Researcher: How does an antibody grip a surface crowded with acidic side chains, yet broken by greasy patches? That is the problem at this helix-and-loop site on Imm1, an immunity protein from Bacillota.

The target is: MQSRLEQDVIFTAESFTNNFADKGKLDFSIESLCCVDDILDELCDFELDEDNLDSVSSMAGCYIFEVARRNYGGKYYWITERKQPVLVTGEPNFSISILAFDKVKGRILNGQEDNIPYYFEGYIQAVQKGKETGYCATIV

The starting antibody Fv is: VH: EVQLQQSGAELVRPGASVKLSCTASGFSFTDKAFHWVKQRPEQGLEWIGRIRPSRGRIEYDPSFQGKATITADTSSNTAYLELSSLTSEDTAVYYCTRYEKKKGTLKDYWGQGTSVTVSS VL: DIQMTQSPASLSASVGETVTITCRASGNDFSVFAWYQQKQGKSPQLLVYNVKKLADGVPSRFSGSGSGTQYSLKINSLQPEDFGSYYCQHYWLLRHDTFGGGTKLEVK

Computed backbone of the complex, before any changes:
Amino acid sequence: MQSRLEQDVIFTAESFTNNFADKGKLDFSIESLCCVDDILDELCDFELDEDNLDSVSSMAGCYIFEVARRNYGGKYYWITERKQPVLVTGEPNFSISILAFDKVKGRILNGQEDNIPYYFEGYIQAVQKGKETGYCATIV
Amino acid sequence: EVQLQQSGAELVRPGASVKLSCTASGFSFTDKAFHWVKQRPEQGLEWIGRIRPSRGRIEYDPSFQGKATITADTSSNTAYLELSSLTSEDTAVYYCTRYEKKKGTLKDYWGQGTSVTVSS
Amino acid sequence: DIQMTQSPASLSASVGETVTITCRASGNDFSVFAWYQQKQGKSPQLLVYNVKKLADGVPSRFSGSGSGTQYSLKINSLQPEDFGSYYCQHYWLLRHDTFGGGTKLEVK
């Protein structure tokens, strides 16, 4: 049985794909993260207000979360202070966490330095290290 | 110092094509979108489309699909608008424009406009 | 697609008056509203973006407001240089943009 939080993340991620199907293939593959990065890059021309930034961060963030969960597993926890989910992969043997809403905000505000494929590769490497050594980290 | 310089006026016959240019100076060409806007005589503004040169992404207003072709050449810092199968409805001034962020505000830059006249 | 209905199409006013121009959008989501001024024979210039933020160099007598489907541009204490045409624009983020039909502001 999926948790309410997990159901909400999945629904929001699917809403993102429906809204942006014309922008590229959004099939929850790791390769599709280049399309997500292209979408976010288009938003850098304008200063977004807080509501628009939060909306994009939640939709694209949920998509990134589901790419991670579908490929590497994990469980969602809600972080009240940050008003976002965290995905934790590898419990109980290890713990690799991502905060995808914060990553989307960083991509929009800071630009190419915070590109999504680059950060996701860091998550992939951390999960592999966790499987091999029990390594734990939050990927920021 | 930031400048968008457009090509000169065009007088063309119906059925022909025309390719307009917009050359940017004083900022990075590839990082921001360039927009094209049409204004027929004594009429309002019509958004044609935009190109984001760094990613090669192009968007058109649906009414300009098949009429307009937007391209860019990063080596010359130039955006192009090609209009095909010209009719009298294409007689207009065509503007290029882009935006820059400045100290928490936004500044737009516009070319001077290119007049296209389609006459038999 | 988003349609924009701008009103009035023309407006006569005197220097010192306060005027309001309105724009109604047919649609929603991930949109940013902007307002442009175009003086006779000149290129357009951005006045307001993101509904209410003033573009660089725009006097504080200009203000934007609105939410949902209805938006307004207010010009307090008109100056001689404010006469010309005004256009609203719906920026549908990541998609095509749409201009309103325009408002011609003329001296009374």

Modeller: Charged groups give up water when buried and need partners in return, while nonpolar patches need a matching shape. All structures and outcomes here are computed predictions, not assay measurements. Numbering runs sequentially along each chain, and each round is compared with the template, the best design so far.

Researcher: What does light-chain Asn50His do in CDR-L2?

Modeller: Predicted affinity falls. Asn50 hydrogen-bonds to the backbone of target Glu47 and rests against Asp49. With histidine the complex cannot be placed reliably, so I can only infer that the ring fits less well than the small amide. The template stays.

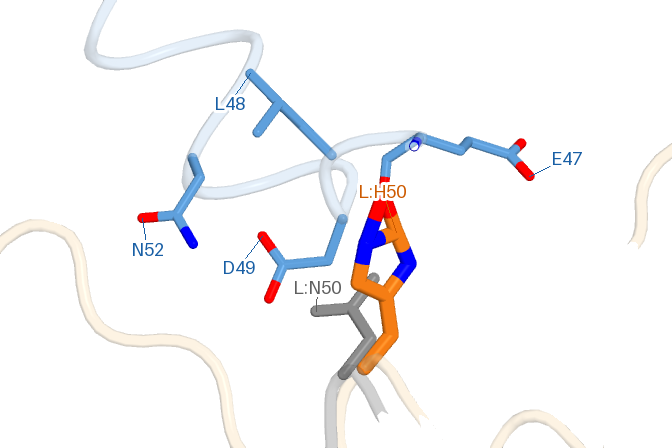
Light-chain Asn50His, old side chain gray and new orange, with target Glu47, Leu48, Asp49 and Asn52 in blue. In every panel, a dashed line is a polar contact in that particular model; the text follows the consensus of the predictions, so the two can differ.

Researcher: And light-chain Leu93Ala, in CDR-L3?

Modeller: Computed binding goes down sharply. Leu93 nestles against target Leu43 and Leu48. The alanine version has no trustworthy arrangement, but a methyl group probably leaves that greasy patch uncovered. Leucine stays.

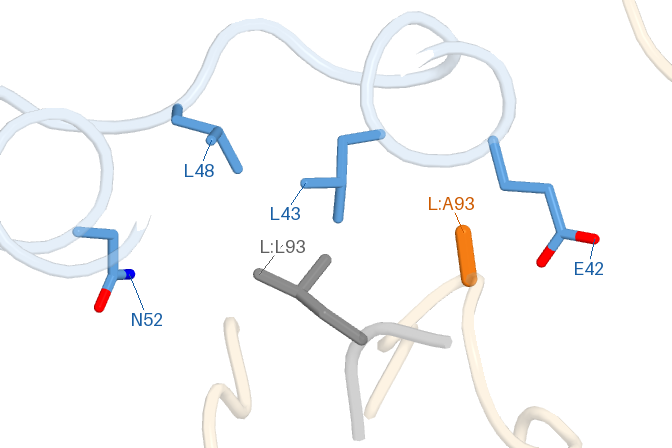
Light-chain Leu93Ala with target Glu42, Leu43, Leu48 and Asn52.

Researcher: What about light-chain Asn50Asp?

Modeller: It is predicted to be very damaging, and the geometry is again uncertain. Aspartate cannot donate asparagine's hydrogen bond, and it would put negative charge beside target Glu47 and Asp49, which may be why it fares worse than histidine. Asparagine remains.

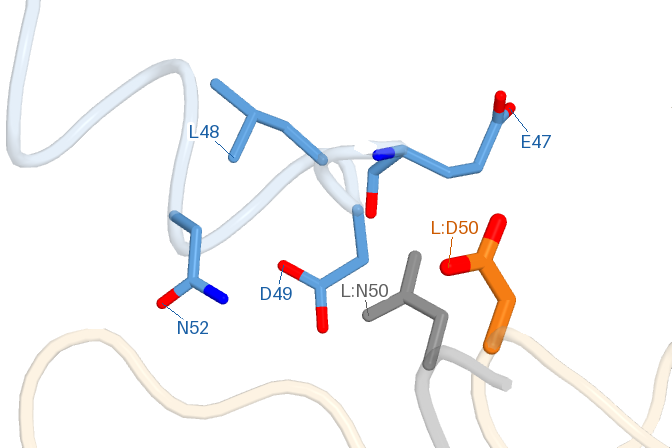
Light-chain Asn50Asp with target Glu47, Leu48, Asp49 and Asn52.

Researcher: How does light-chain Phe30Leu fare in CDR-L1?

Modeller: Predicted affinity rises. Leucine keeps phenylalanine's contacts with target Val56 and Met59 and adds Asn52, while heavy-chain Arg55 settles against target Asp38. A smaller, branched side chain may sit more easily on this helix. This becomes the template.

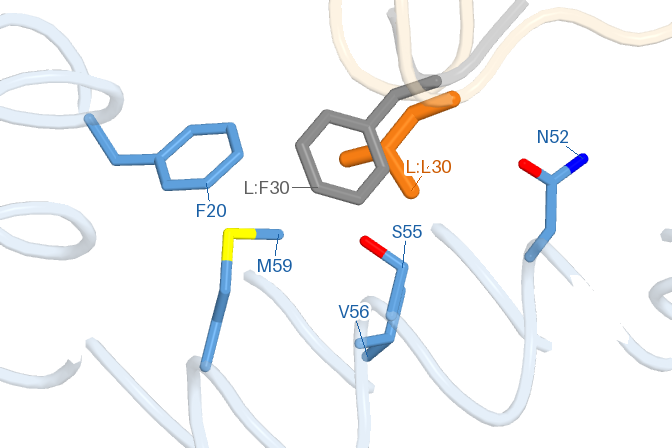
Light-chain Phe30Leu with target Phe20, Asn52, Ser55, Val56 and Met59.

Researcher: What happens with light-chain Leu94Met, in CDR-L3?

Modeller: Predicted affinity falls steeply. Leu94 lies among target Phe20, Ile39, Glu42 and Leu43, and its backbone hydrogen-bonds to Lys23. Methionine is also nonpolar, but yields no dependable model of the complex, so the contacts cannot explain the loss. The swap is dropped.

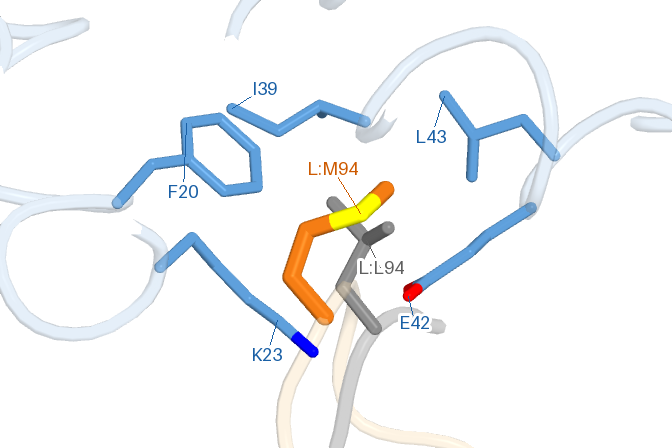
Light-chain Leu94Met with target Phe20, Lys23, Ile39, Glu42 and Leu43.

Researcher: And its neighbour, light-chain Arg95Trp?

Modeller: Computed binding goes down a long way. Arginine forms a salt bridge with target Asp22, bonds to the Asn19 backbone and touches Phe20, despite the like charge of Lys23 nearby. Tryptophan finds no lasting contact, and light-chain Leu93 loses target Leu48. This edge seems to suit a flexible, charged side chain, and arginine stays.

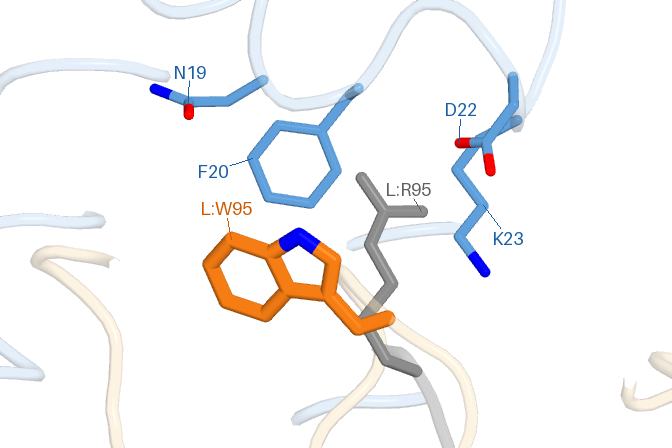
Light-chain Arg95Trp with target Asn19, Phe20, Asp22 and Lys23.

Researcher: What does heavy-chain Leu106Gln do in CDR-H3?

Modeller: It is predicted to be advantageous. Leucine only grazes target Asp45 and Phe46, whereas glutamine lies against Phe46 and hydrogen-bonds to the backbone of Asp45 and Glu47. Heavy-chain Lys101 gains backbone partners at target Asp45 and Ile108 while releasing its bond to Cys44, and light-chain Lys53 loses its salt bridge to target Glu47. Satisfying the loop's exposed backbone probably outweighs those losses. Glutamine joins the template.

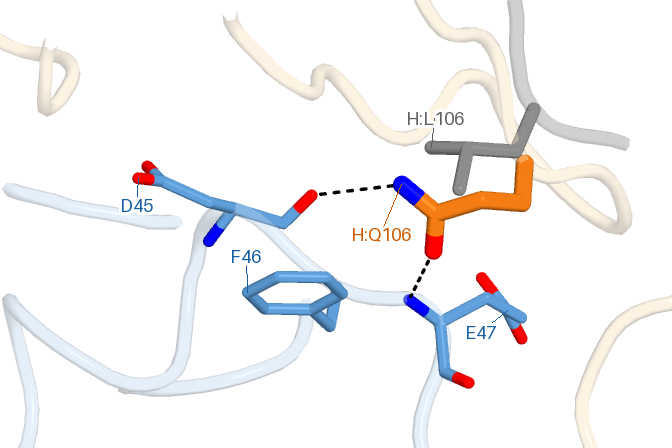
Heavy-chain Leu106Gln with target Asp45, Phe46 and Glu47.

Researcher: What about heavy-chain Arg57Asn + heavy-chain Tyr99Met + light-chain Leu94Val?

Modeller: Predicted affinity falls heavily. In CDR-H2, Asn57 gives up arginine's salt bridges to target Asp38 and Glu42 and its bond to the Lys23 backbone. In CDR-H3, Met99 loses tyrosine's contact with target Phe46. Val94 keeps leucine's contacts, so the heavy-chain swaps look likelier causes, though none is isolated. All are discarded.

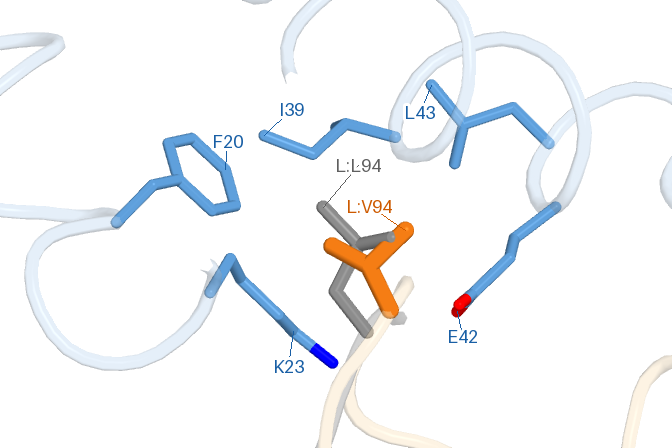
Light-chain Leu94Val with target Phe20, Lys23, Ile39, Glu42 and Leu43.

Researcher: How about light-chain Asp29Phe, in CDR-L1?

Modeller: It is predicted to be tolerated, with no clear gain. Aspartate just brushes target Ser55 and Met59, while phenylalanine presses on both and on Phe20. However, light-chain Leu30 loses target Met59 and heavy-chain Lys32 loses target Asp45, so the changes may cancel. The template is unchanged.

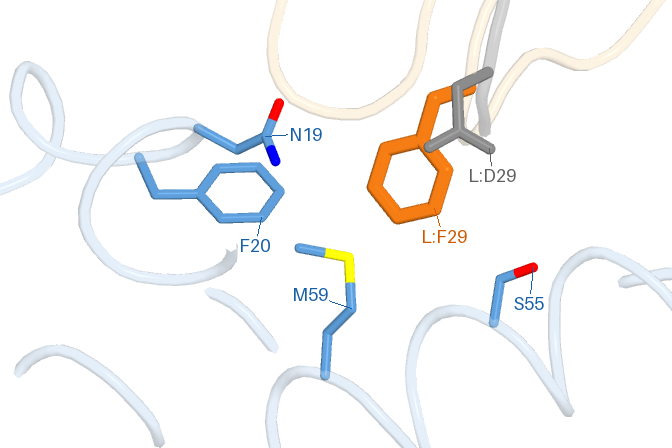
Light-chain Asp29Phe with target Asn19, Phe20, Ser55 and Met59.

Researcher: And heavy-chain Lys101Arg, in CDR-H3?

Modeller: Computed binding holds about level. Arginine keeps lysine's contact with target Phe46 and backbone pairing with Asp45, adds pairing with Glu47, and lets go of Cys44 and Ile108. Heavy-chain Lys102 picks up target Cys44, but heavy-chain Gln106 loses its hold on the loop. This looks like an even trade, and lysine stays.

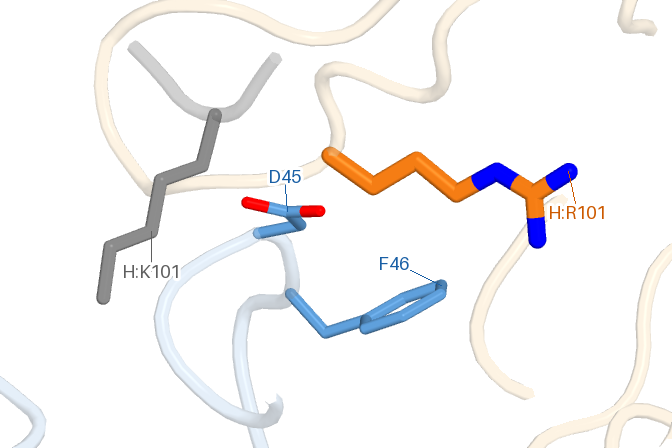
Heavy-chain Lys101Arg with target Asp45 and Phe46, the old binder overlaid on the new pose.

Researcher: What comes of heavy-chain Glu59Phe + heavy-chain Tyr99Asp + light-chain Tyr91Gly?

Modeller: Computed binding goes down. Phe59, in CDR-H2, cannot replace glutamate's salt bridge to target Lys23. Both tyrosines lean on target Phe46, whereas their replacements make no stable contact, and the antibody shifts position. Losing either the charge pair or the aromatic packing could be responsible. None is kept.

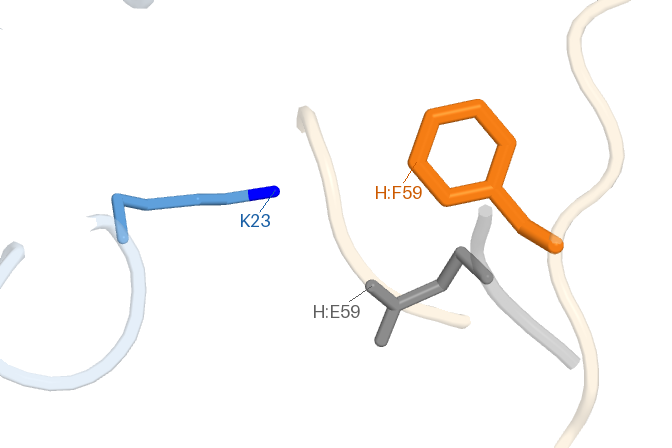
Heavy-chain Glu59Phe with target Lys23.

Researcher: What about light-chain Leu94Gln?

Modeller: Predicted affinity is essentially unchanged. Glutamine touches target Asn19 and Phe20, giving up Ile39, Glu42, Leu43 and the bond to Lys23. Leucine's nonpolar packing thus appears dispensable, which leaves the methionine result unexplained. The template stands.

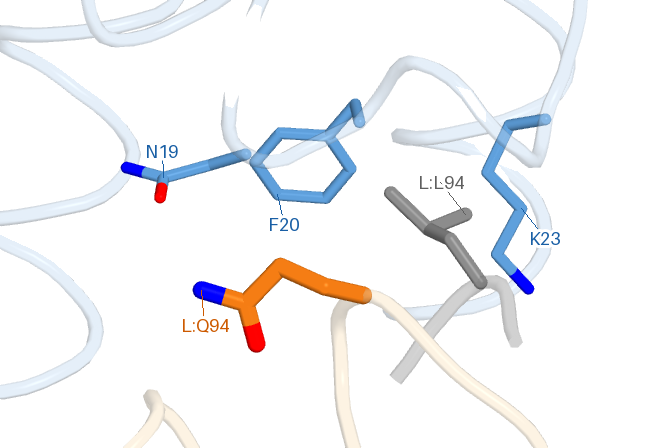
Light-chain Leu94Gln with target Asn19, Phe20 and Lys23, the old binder overlaid on the new pose.

Researcher: How does heavy-chain Ala33Tyr fare in CDR-H1?

Modeller: The swap is predicted to be severely damaging. Alanine's backbone hydrogen-bonds to target Asp45. Tyrosine loses that bond and lies against target Glu42, which in turn loses contact with heavy-chain Arg52 and its salt bridge to heavy-chain Arg57. The ring probably crowds the charge network, so alanine remains.

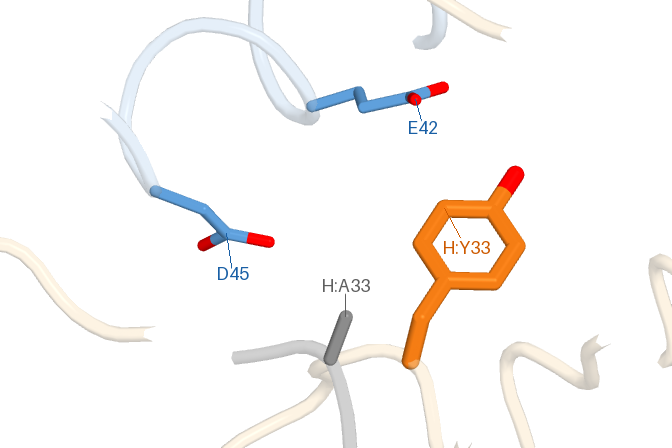
Heavy-chain Ala33Tyr with target Glu42 and Asp45.

Researcher: And heavy-chain Arg52Glu, in CDR-H2?

Modeller: Predicted affinity falls sharply. Arginine forms salt bridges with target Asp41 and Asp45 and bonds to the Asp41 backbone. Glutamate loses these and faces the like charge of target Glu42, while heavy-chain Lys32 and Ala33 release target Asp45. Lost pairing and repulsion likely both contribute. Arginine stays.

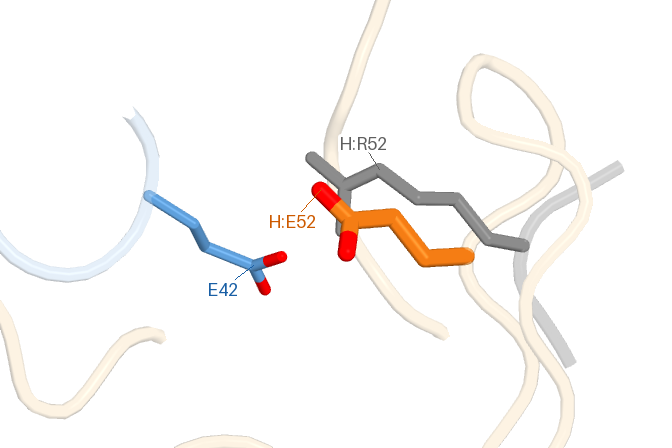
Heavy-chain Arg52Glu with target Glu42, the old binder overlaid on the new pose.

Researcher: What does heavy-chain Lys101Arg + light-chain Asp29Phe + light-chain Leu94Asn give?

Modeller: Computed binding goes up. Arg101 retains lysine's hold on target Asp45, Phe46, Glu47 and Ile108, loses Cys44, and adds a bond to the Leu109 backbone. Phe29 turns a glancing touch on target Met59 into packing. Asn94 keeps only Phe20 of leucine's target partners, but takes over the bond to the Asn19 backbone from light-chain Arg95. The first two swaps are neutral alone and asparagine is untested alone, so the credit belongs to the set, which becomes the template.

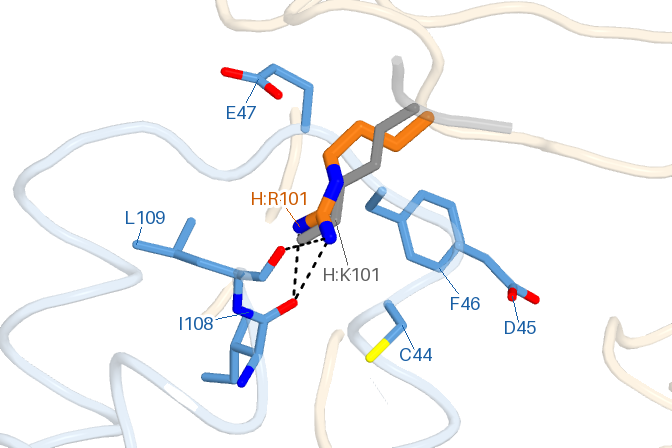
Heavy-chain Lys101Arg with target Cys44, Asp45, Phe46, Glu47, Ile108 and Leu109.

Researcher: And heavy-chain Ser28Thr + light-chain Val32Leu + light-chain Val51Thr?

Modeller: Computed binding goes down steeply. Heavy-chain position 28 and light-chain position 51 have no settled target contact before or after, and Leu32, like valine, only skims target Leu48 and Asn52. Those contacts do not explain the drop. Elsewhere, heavy-chain Ala33 and Arg101 lose bonds to target Asp45 and Ile108 respectively, suggesting an indirect change in loop shape. The set is discarded.

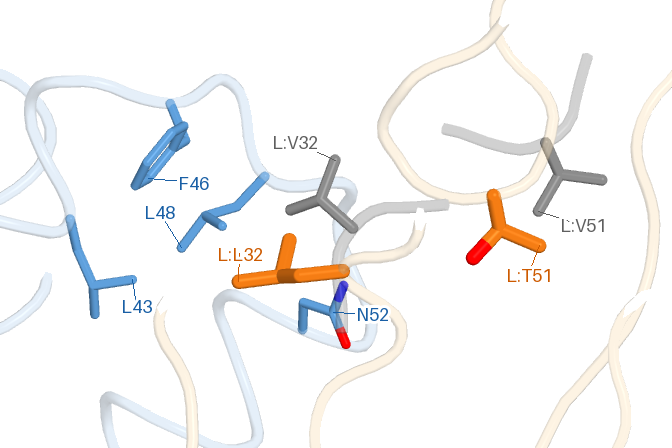
Light-chain Val32Leu + Val51Thr with target Leu43, Phe46, Leu48 and Asn52.

Researcher: Which design comes out best overall?

Modeller: The one carrying heavy-chain Lys101Arg + Leu106Gln and light-chain Asp29Phe + Phe30Leu + Leu94Asn. Its predicted affinity is far above the start's, and its interface is modelled with confidence.

Its sequence is: VH: EVQLQQSGAELVRPGASVKLSCTASGFSFTDKAFHWVKQRPEQGLEWIGRIRPSRGRIEYDPSFQGKATITADTSSNTAYLELSSLTSEDTAVYYCTRYERKKGTQKDYWGQGTSVTVSS VL: DIQMTQSPASLSASVGETVTITCRASGNFLSVFAWYQQKQGKSPQLLVYNVKKLADGVPSRFSGSGSGTQYSLKINSLQPEDFGSYYCQHYWLNRHDTFGGGTKLEVK

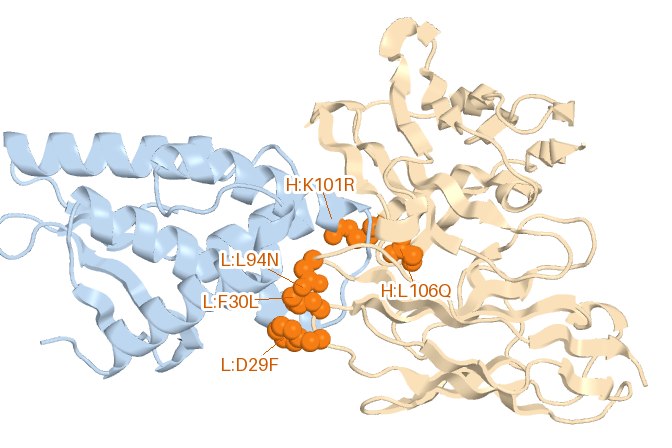
The final complex, target pale blue and binder pale orange, with side chains that differ from the start as orange spheres.

Researcher: So what does this target want from a binder?

Modeller: The predictions favor positive charge against target Asp37, Asp38, Asp41, Glu42 and Asp45, supplied by heavy-chain Arg52, Arg55 and Arg57, with a small residue at heavy-chain 33 leaving them room. Heavy-chain Glu59 pairs with target Lys23.

For the target loop from Asp45 to Glu47, they favor backbone hydrogen bonds from heavy-chain Gln106, a basic residue at heavy-chain 101 and light-chain Asn50. Heavy-chain Tyr99 and light-chain Tyr91 flank target Phe46, though their value is only tested in groups.

On the greasy patches, they favor light-chain Leu93 against target Leu43 and Leu48, and light-chain Leu30 near target Met59. Light-chain 94 accepts an amide beside target Asn19 and Phe20.

They disfavor acids at heavy-chain 52 or light-chain 50, and bulky rings at heavy-chain 33 or light-chain 95. On the light chain, they also count against histidine at 50, alanine at 93 and methionine at 94. Even conservative swaps with little direct contact can, together, carry a large predicted cost.